# Mutating an antibody Fv against a TfoX N-terminal domain-containing protein

The target is a bacterial TfoX N-terminal domain-containing protein, of which the sequence here may be a single domain. Its binding site combines β-strands with loops and presents aromatic, methionine, glycine and charged residues.

Target sequence: MPNDHQKPKPKKAKIKDPNAEHFFQLLDAQSPTTSRAMFGGYGFYSEGGPMYALYAIDQVYFKVDDANRPHFESAGQGPFIWDGGEKPTAMSYFSIPSEDWQNPDKLIEWITLAQQAADRAAAKNPKKKPRKIP

Starting Fv: VH: QVQLVQSGAEMKKPGASVKVSCKASGYTFEDYYIHWVRQAPGQGLEWMGWIFPELDMTNYAQKFQDWVTMTRDTSINTAYMELRLRSDDTAVYYCAREVEDDDVPALGDWGQGTLVTVSS VL: DIQMTQSPSFLSASVGDRVTITCRASQGIKNYLAWYQQKPGKAPKLLIYAASILQRGVPSRFGGSGSGTEFTLTISSLQPEDFATYYCQQRLGKTSTFGPGTKVEIK

Predicted structure:
Amino acid sequence: MPNDHQKPKPKKAKIKDPNAEHFFQLLDAQSPTTSRAMFGGYGFYSEGGPMYALYAIDQVYFKVDDANRPHFESAGQGPFIWDGGEKPTAMSYFSIPSEDWQNPDKLIEWITLAQQAADRAAAKNPKKKPRKIP
Amino acid sequence: QVQLVQSGAEMKKPGASVKVSCKASGYTFEDYYIHWVRQAPGQGLEWMGWIFPELDMTNYAQKFQDWVTMTRDTSINTAYMELRLRSDDTAVYYCAREVEDDDVPALGDWGQGTLVTVSS
Amino acid sequence: DIQMTQSPSFLSASVGDRVTITCRASQGIKNYLAWYQQKPGKAPKLLIYAASILQRGVPSRFGGSGSGTEFTLTISSLQPEDFATYYCQQRLGKTSTFGPGTKVEIK
């Protein structure tokens, strides 16, 4: 019997951009992370959770809200600018100092700030579960 | 499973706007692009743009750039397409969810379509 | 802007025939090409993604091939339920374009 027709679908491809793969490995080493390709870049998600970072134009940007923004701004960091729409739009995702990517203690601090912001955003927009009855 | 349920048919005059809704269920709404595609009577499919709900980030086809606005409300898993209408905008308007396998995207789930009729 | 064309615009065929529909892109799009079937009054249905991979639930008589700028959809043995219009779509980068469609009628 020809087994090729009954094999499961191929596994999802690894990150094809080597620079993005490098950043993914740095993030995943600090906190379990999954990735999804998007708009010429990648989204990075807490395992089983929300998106907390994105990769675009050779940089990674971390999720920011009002609670964690001062940490990023005091480090001189600014937002990812999306310019594919009508006007350039600053997203709620900020860079971190480039040297902190080489410092695991610093990197985990940035990751934690972003994941907490992502978790806060998820908590503010709770979804109704799609049922279920008793 | 995955469902995209659109608002009902609309009758409008030129110069009015229409806002079509697309309520999603069966998946994590924020994580997937929603595209809007229209089809004039007897014509082919015409891509209008997409929105990525997590970021409220949009990209429009150049033809629609000053005429369409795509939005969403993540608290109710709903995407919206608002169009400032001209007499030639009679069409069925579809929402569709972009999915990807091996990083190659496609429109795997479609709403039922919303007929918008523009008559003078 | 990536332009998409399809040929033929229209064809009429008998049950059991092999049908081939061609889609061309104005520039290379790798394998970022999907095929859709649309029956009158219905939303399009995804048939093929990544140029050649059948969507789950799609009959094996459908096949796709090609890369770069030229792609084909083949129906190996046309069935009565295959009367429909077929569209290709490219999704390279930030924008997307559909081909103009190929209407297939069953004799």

Every structure and outcome described here is computed, not measured. Binder residues are marked HC (heavy chain) or LC (light chain), unmarked residues belong to the target, and numbering is sequential along each chain. Each variant is built on and compared with the parent, the best design up to that point.

## HC T58L+N59Q+D101E

In CDR-H2, HC T58 makes a backbone hydrogen bond to W82, and HC N59 grazes W82, G84 and G85. HC D101 in CDR-H3 has no stable contact. Modeling suggests that the binder gains affinity with these mutations, and the variant becomes the parent.

HC L58 adds a backbone bond to G85. HC Q59 packs against W82 and G84 and bonds to the G84 backbone, as does neighboring HC Y60, while HC E101 stays unengaged. Closer pairing with this glycine-rich loop, whose backbone is readily accessible, probably explains the gain.

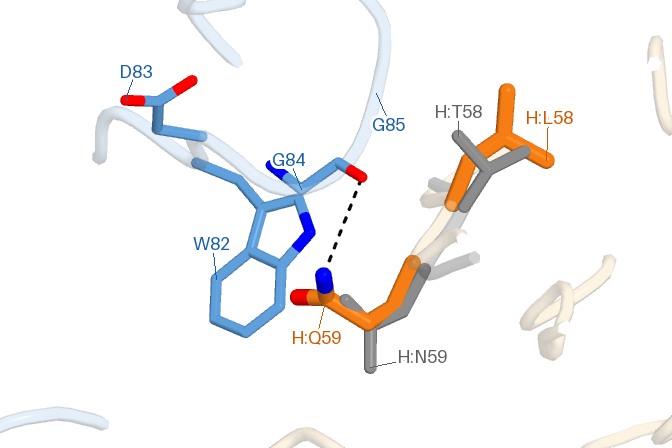
HC T58L+N59Q beside W82, D83, G84 and G85, with old side chains gray, new ones orange and target residues blue. In every panel, a dashed line is a polar contact in that particular model; only those that persist from model to model count as bonds in the text.

## HC E54N+L58Q+D102Y

HC E54 in CDR-H2 lies against M51, HC L58 bonds to W82 and G85, and HC D102 in CDR-H3 makes a backbone bond to K16. If the binder undergoes these mutations, its complex is predicted to form less readily.

The pose shifts and HC N54 has no steady partner, although the backbone bonds persist. Removing two acids near a lysine-rich site may be costly, but the effects cannot be separated.

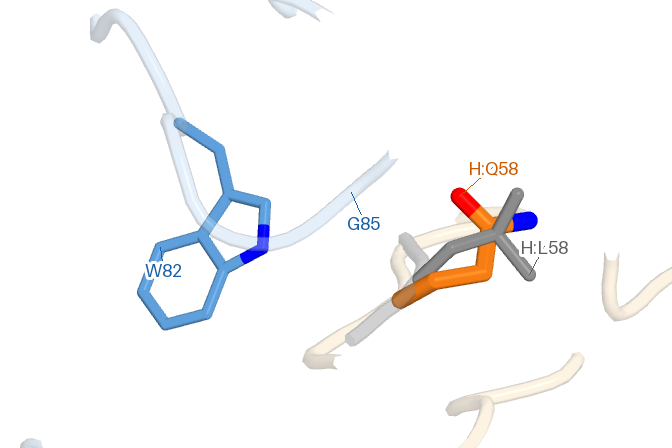
HC L58Q beside W82 and G85.

## HC D103E

HC D103 in CDR-H3 packs against A37 and Y42 and hydrogen-bonds to Y42. Predicted affinity with HC D103E is greatly improved over the parent, which this variant replaces.

In a shifted pose, the glutamate keeps those contacts, packs against K16 and bonds to its backbone. The extra methylene probably lets one acid span both Y42 and the K16 loop. Elsewhere, HC M57 reaches F80.

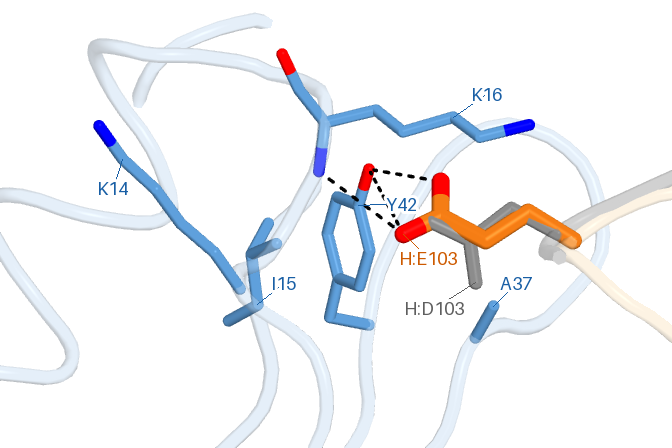
HC D103E among K16, A37 and Y42.

## HC Y27N+A106G

Neither HC Y27 in CDR-H1 nor HC A106 in CDR-H3 steadily touches the target. The pair of mutations severely compromises predicted affinity.

HC N27 only brushes K127, and HC G106 contacts nothing. HC E54 loses a salt bridge to K63 and a hydrogen bond to Y93. The effect is presumably indirect, perhaps because glycine loosens CDR-H3.

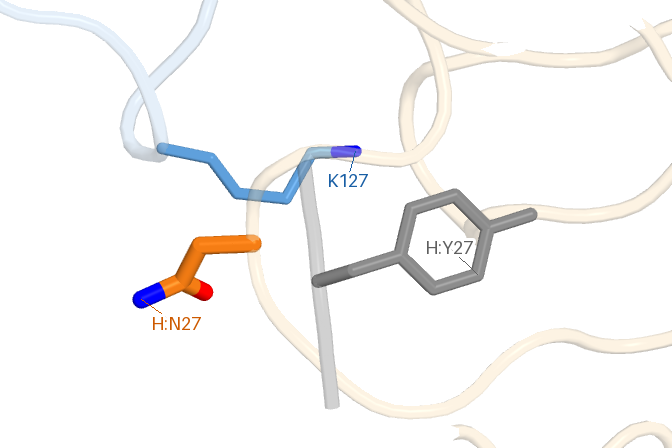
HC Y27N near K127, with the old binder superposed on the new pose.

## HC L58T

This reversion replaces HC L58, which in the present parent makes a backbone bond to W82. There is reason to expect that it makes binding weaker.

Threonine keeps that bond and adds one to G85, so local contacts do not explain the loss. The result does suggest that leucine contributed to the first variant's gain.

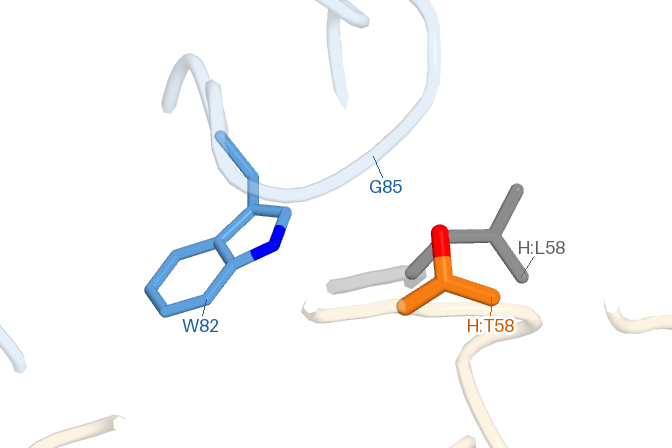
HC L58T beside W82 and G85.

## HC E98K

HC E98, at the base of CDR-H3, has no stable target contact. In the model, reversing its charge appears highly detrimental to binding.

The lysine is equally unengaged, but HC D102 loses its backbone bond and salt bridge to K16. Added positive charge may rearrange this acidic loop or weaken its attraction to the basic site.

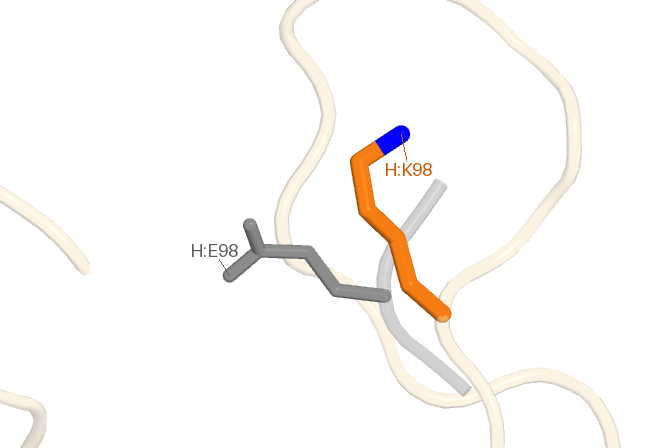
HC E98K, with no target residue close enough to be drawn.

## HC Y33K

HC Y33 in CDR-H1 packs against M38 and hydrogen-bonds to the F39 backbone. Modeling suggests that the binder loses affinity upon this mutation.

Lysine rests against F39 but keeps neither original interaction. A charged group is probably ill suited to this nonpolar patch.

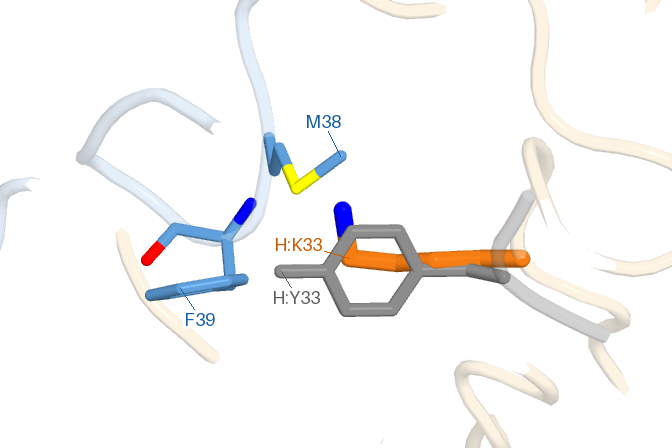
HC Y33K beside M38 and F39.

## HC Y32H+A106G

HC Y32 in CDR-H1 packs against R36, while HC A106 makes no steady contact. With both mutations, the complex is expected to form less readily.

Histidine still meets R36, though its smaller ring may suit the arginine less well. HC A106G has now appeared in two weaker variants, making it suspect without isolating it.

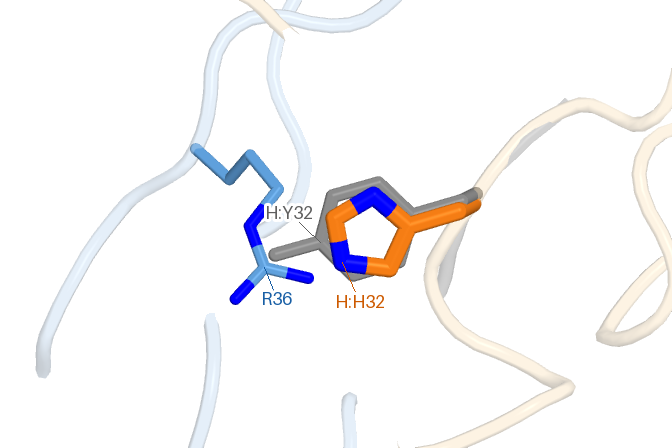
HC Y32H against R36.

## HC D31E+M57V

HC D31 in CDR-H1 makes a backbone bond to R36 and both packs against and hydrogen-bonds to Y45. HC M57 in CDR-H2 lies against F80, W82 and M91. Predicted affinity with these mutations is greatly diminished relative to the parent.

HC E31 forms a salt bridge with R36 but gives up both hydrogen bonds. HC V57 touches W82 and M91 without reaching F80. Either change could be responsible.

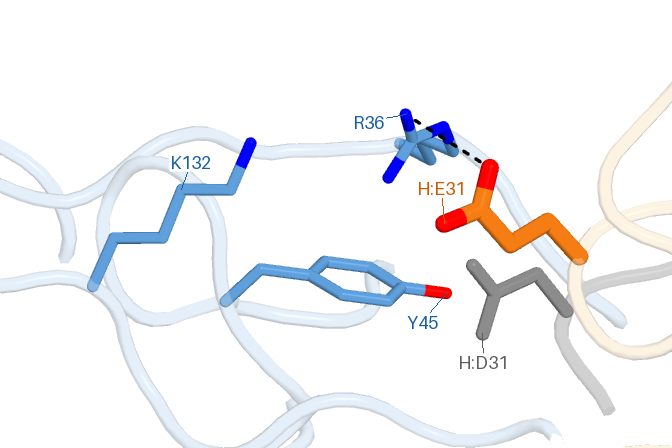
HC D31E near R36, Y45 and K132.

## HC Y27L+L58F+Q59R

HC Y27 has no stable contact, HC L58 bonds to W82, and HC Q59 packs against G84. Together, these mutations are predicted to compromise affinity severely.

HC L27 remains unengaged, HC F58 and HC R59 merely skim the target, and HC Y60 loses its hold on G84 and G85. The bulkier side chains plausibly prevent close backbone pairing with this loop.

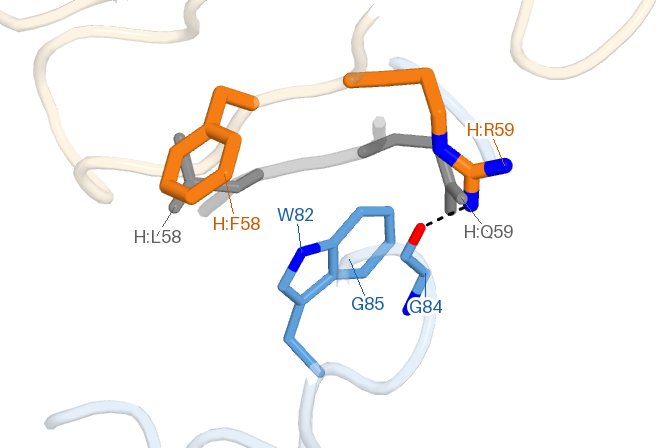
HC L58F+Q59R beside W82, G84 and G85.

## HC L55G+M57P

HC L55 in CDR-H2 packs against L54 and Y93, and HC M57 against F80, W82 and M91. There is reason to expect that these mutations make binding much weaker.

The model finds no reliable pose, so new contacts cannot be assigned. Glycine removes a hydrophobic side chain and proline constrains the backbone, which together probably dismantle the packing of CDR-H2.

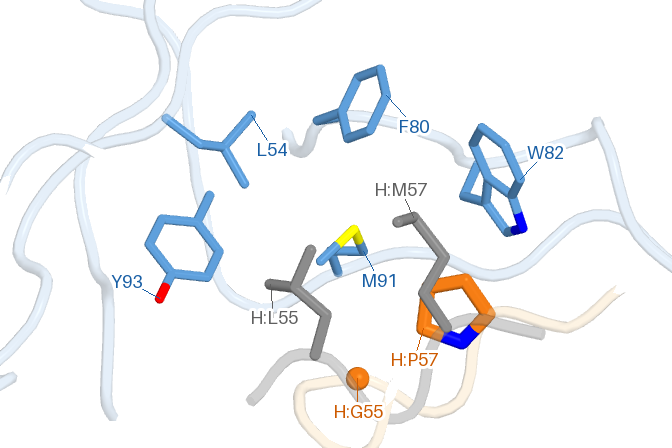
HC L55G+M57P with L54, F80, W82, M91 and Y93.

## HC M57V

Here HC M57, the partner of F80, W82 and M91, is mutated alone. Valine appears strongly detrimental to predicted binding.

It retains W82 and M91 but not F80, and the pose shifts. A short, β-branched side chain probably fills this surface less well than flexible methionine. This mutation alone could account for the result with HC D31E+M57V.

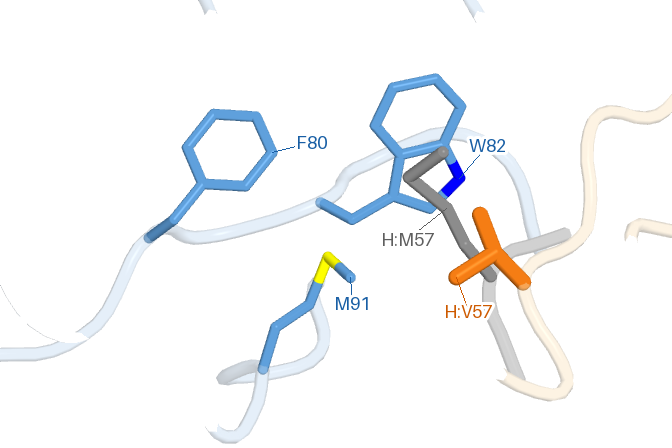
HC M57V beside F80, W82 and M91.

## HC F52N+E54D+L55M

In CDR-H2, HC F52 packs against M38, HC E54 pairs with K63 and Y93, and HC L55 touches L54 and Y93. Modeling suggests that the binder loses much affinity with these mutations.

HC N52 scarcely meets M38, HC D54 has no steady partner, and HC M55 packs against M38, L54 and M91. The pose shifts, drawing CDR-H1 toward K7. Losing the aromatic ring beside M38 is one plausible cause.

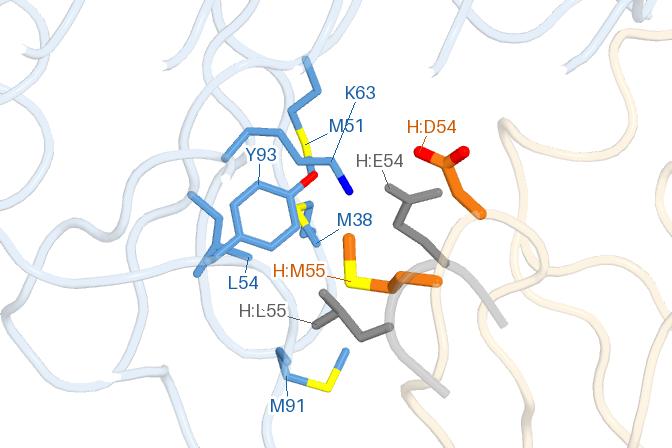
HC E54D+L55M among M38, L54, K63, M91 and Y93.

## HC W50Q+E54T+Q59F

HC W50 in CDR-H2 packs against W82, HC E54 pairs with K63 and Y93, and HC Q59 touches G84. If the binder undergoes these mutations, its complex is predicted to form far less readily.

HC Q50 and HC T54 make only glancing contacts. HC F59 packs against F39 and W82, but the pose moves and HC L58 loses its bond to W82. The new ring apparently cannot make up for the lost tryptophan and other contacts.

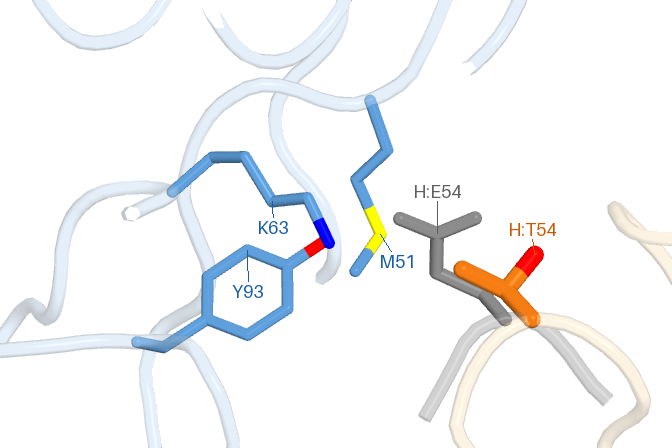
HC E54T near M51, K63 and Y93.

## HC T28E+L58T and LC R91W

HC T28 in CDR-H1 grazes P130, HC L58 bonds to W82, and LC R91 in CDR-L3 packs against F39. Predicted affinity with this combination falls far below that of the parent.

HC E28 only brushes K128, HC T58 bonds to W82 and G85, and LC W91 still meets F39. HC L58T is unfavorable alone and probably contributes, but the contacts do not explain the larger loss.

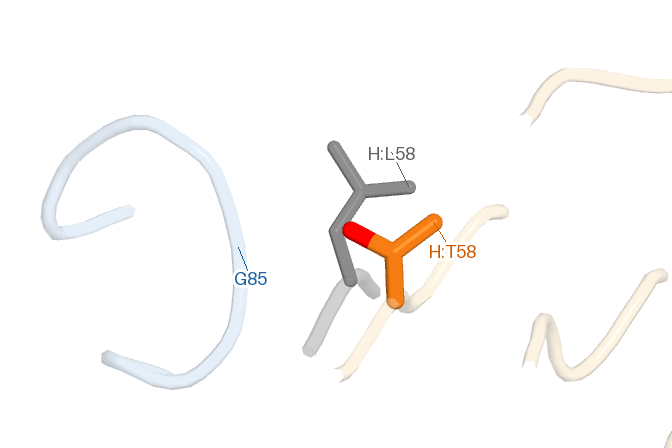
HC L58T beside G85.

## HC Y27N+Y33L

HC Y27 has no stable contact, while HC Y33 packs against M38 and bonds to the F39 backbone. This pair of mutations boosts predicted affinity, and the variant becomes the parent.

HC N27 and HC L33 only graze K127 and F39, respectively. However, HC F52 gains packing against F39 and M51, and HC L55 against M51. Leucine may leave room for this without introducing lysine's charge, although neither mutation is isolated. HC E54 loses its bonds to K63 and Y93, so their loss need not explain earlier declines. The result also strengthens the suspicion of HC A106G in its earlier pairing with HC Y27N.

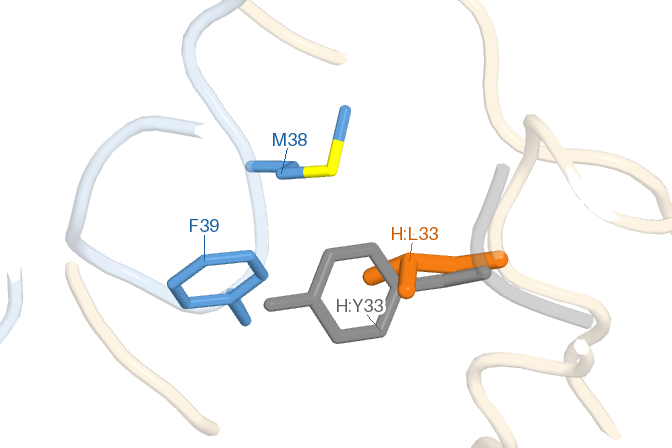
HC Y33L beside M38 and F39.

## The best design and what the target favors

The best design overall carries HC Y27N+Y33L+T58L+N59Q+D101E+D103E. It is predicted to bind far better than the starting Fv, with a confidently modeled interface.

Final Fv: VH: QVQLVQSGAEMKKPGASVKVSCKASGNTFEDYLIHWVRQAPGQGLEWMGWIFPELDMLQYAQKFQDWVTMTRDTSINTAYMELRLRSDDTAVYYCAREVEEDEVPALGDWGQGTLVTVSS VL: DIQMTQSPSFLSASVGDRVTITCRASQGIKNYLAWYQQKPGKAPKLLIYAASILQRGVPSRFGGSGSGTEFTLTISSLQPEDFATYYCQQRLGKTSTFGPGTKVEIK

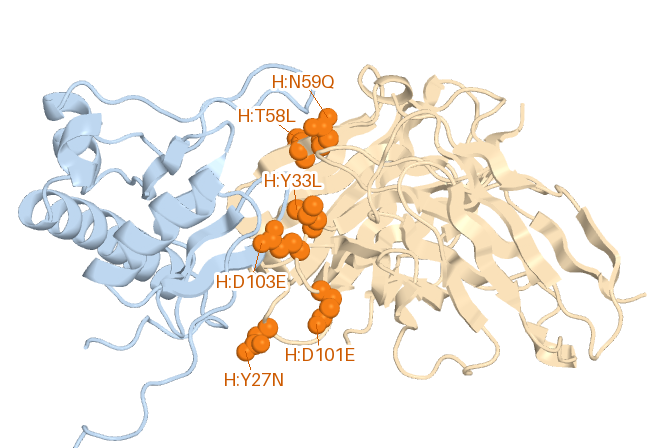
The final complex, with the target pale blue, the binder pale orange and side chains that differ from the start as orange spheres.

The predictions favor a hydrophobic CDR-H2 against M38, F39, M51, W82, M91 and Y93: aromatic rings at HC 50 and 52, leucine at HC 55 and, most clearly, methionine at HC 57. Leucine at HC 58 and glutamine at HC 59 accompany backbone pairing with the loop from W82 to G85. In CDR-H3, glutamate at HC 103 links Y42 to K16, supported by HC D102. In CDR-H1, HC D31 and HC Y32 engage R36, and HC E30 pairs with K127. The light chain adds little beyond LC K94 against W82.

The predictions disfavor lysine at HC 33 or 98, valine at HC 57 and threonine at HC 58. On the weaker evidence of combined mutations, they also argue against glycine at HC 106, bulkier residues at HC 58 and 59, and small or polar replacements in the hydrophobic core of CDR-H2.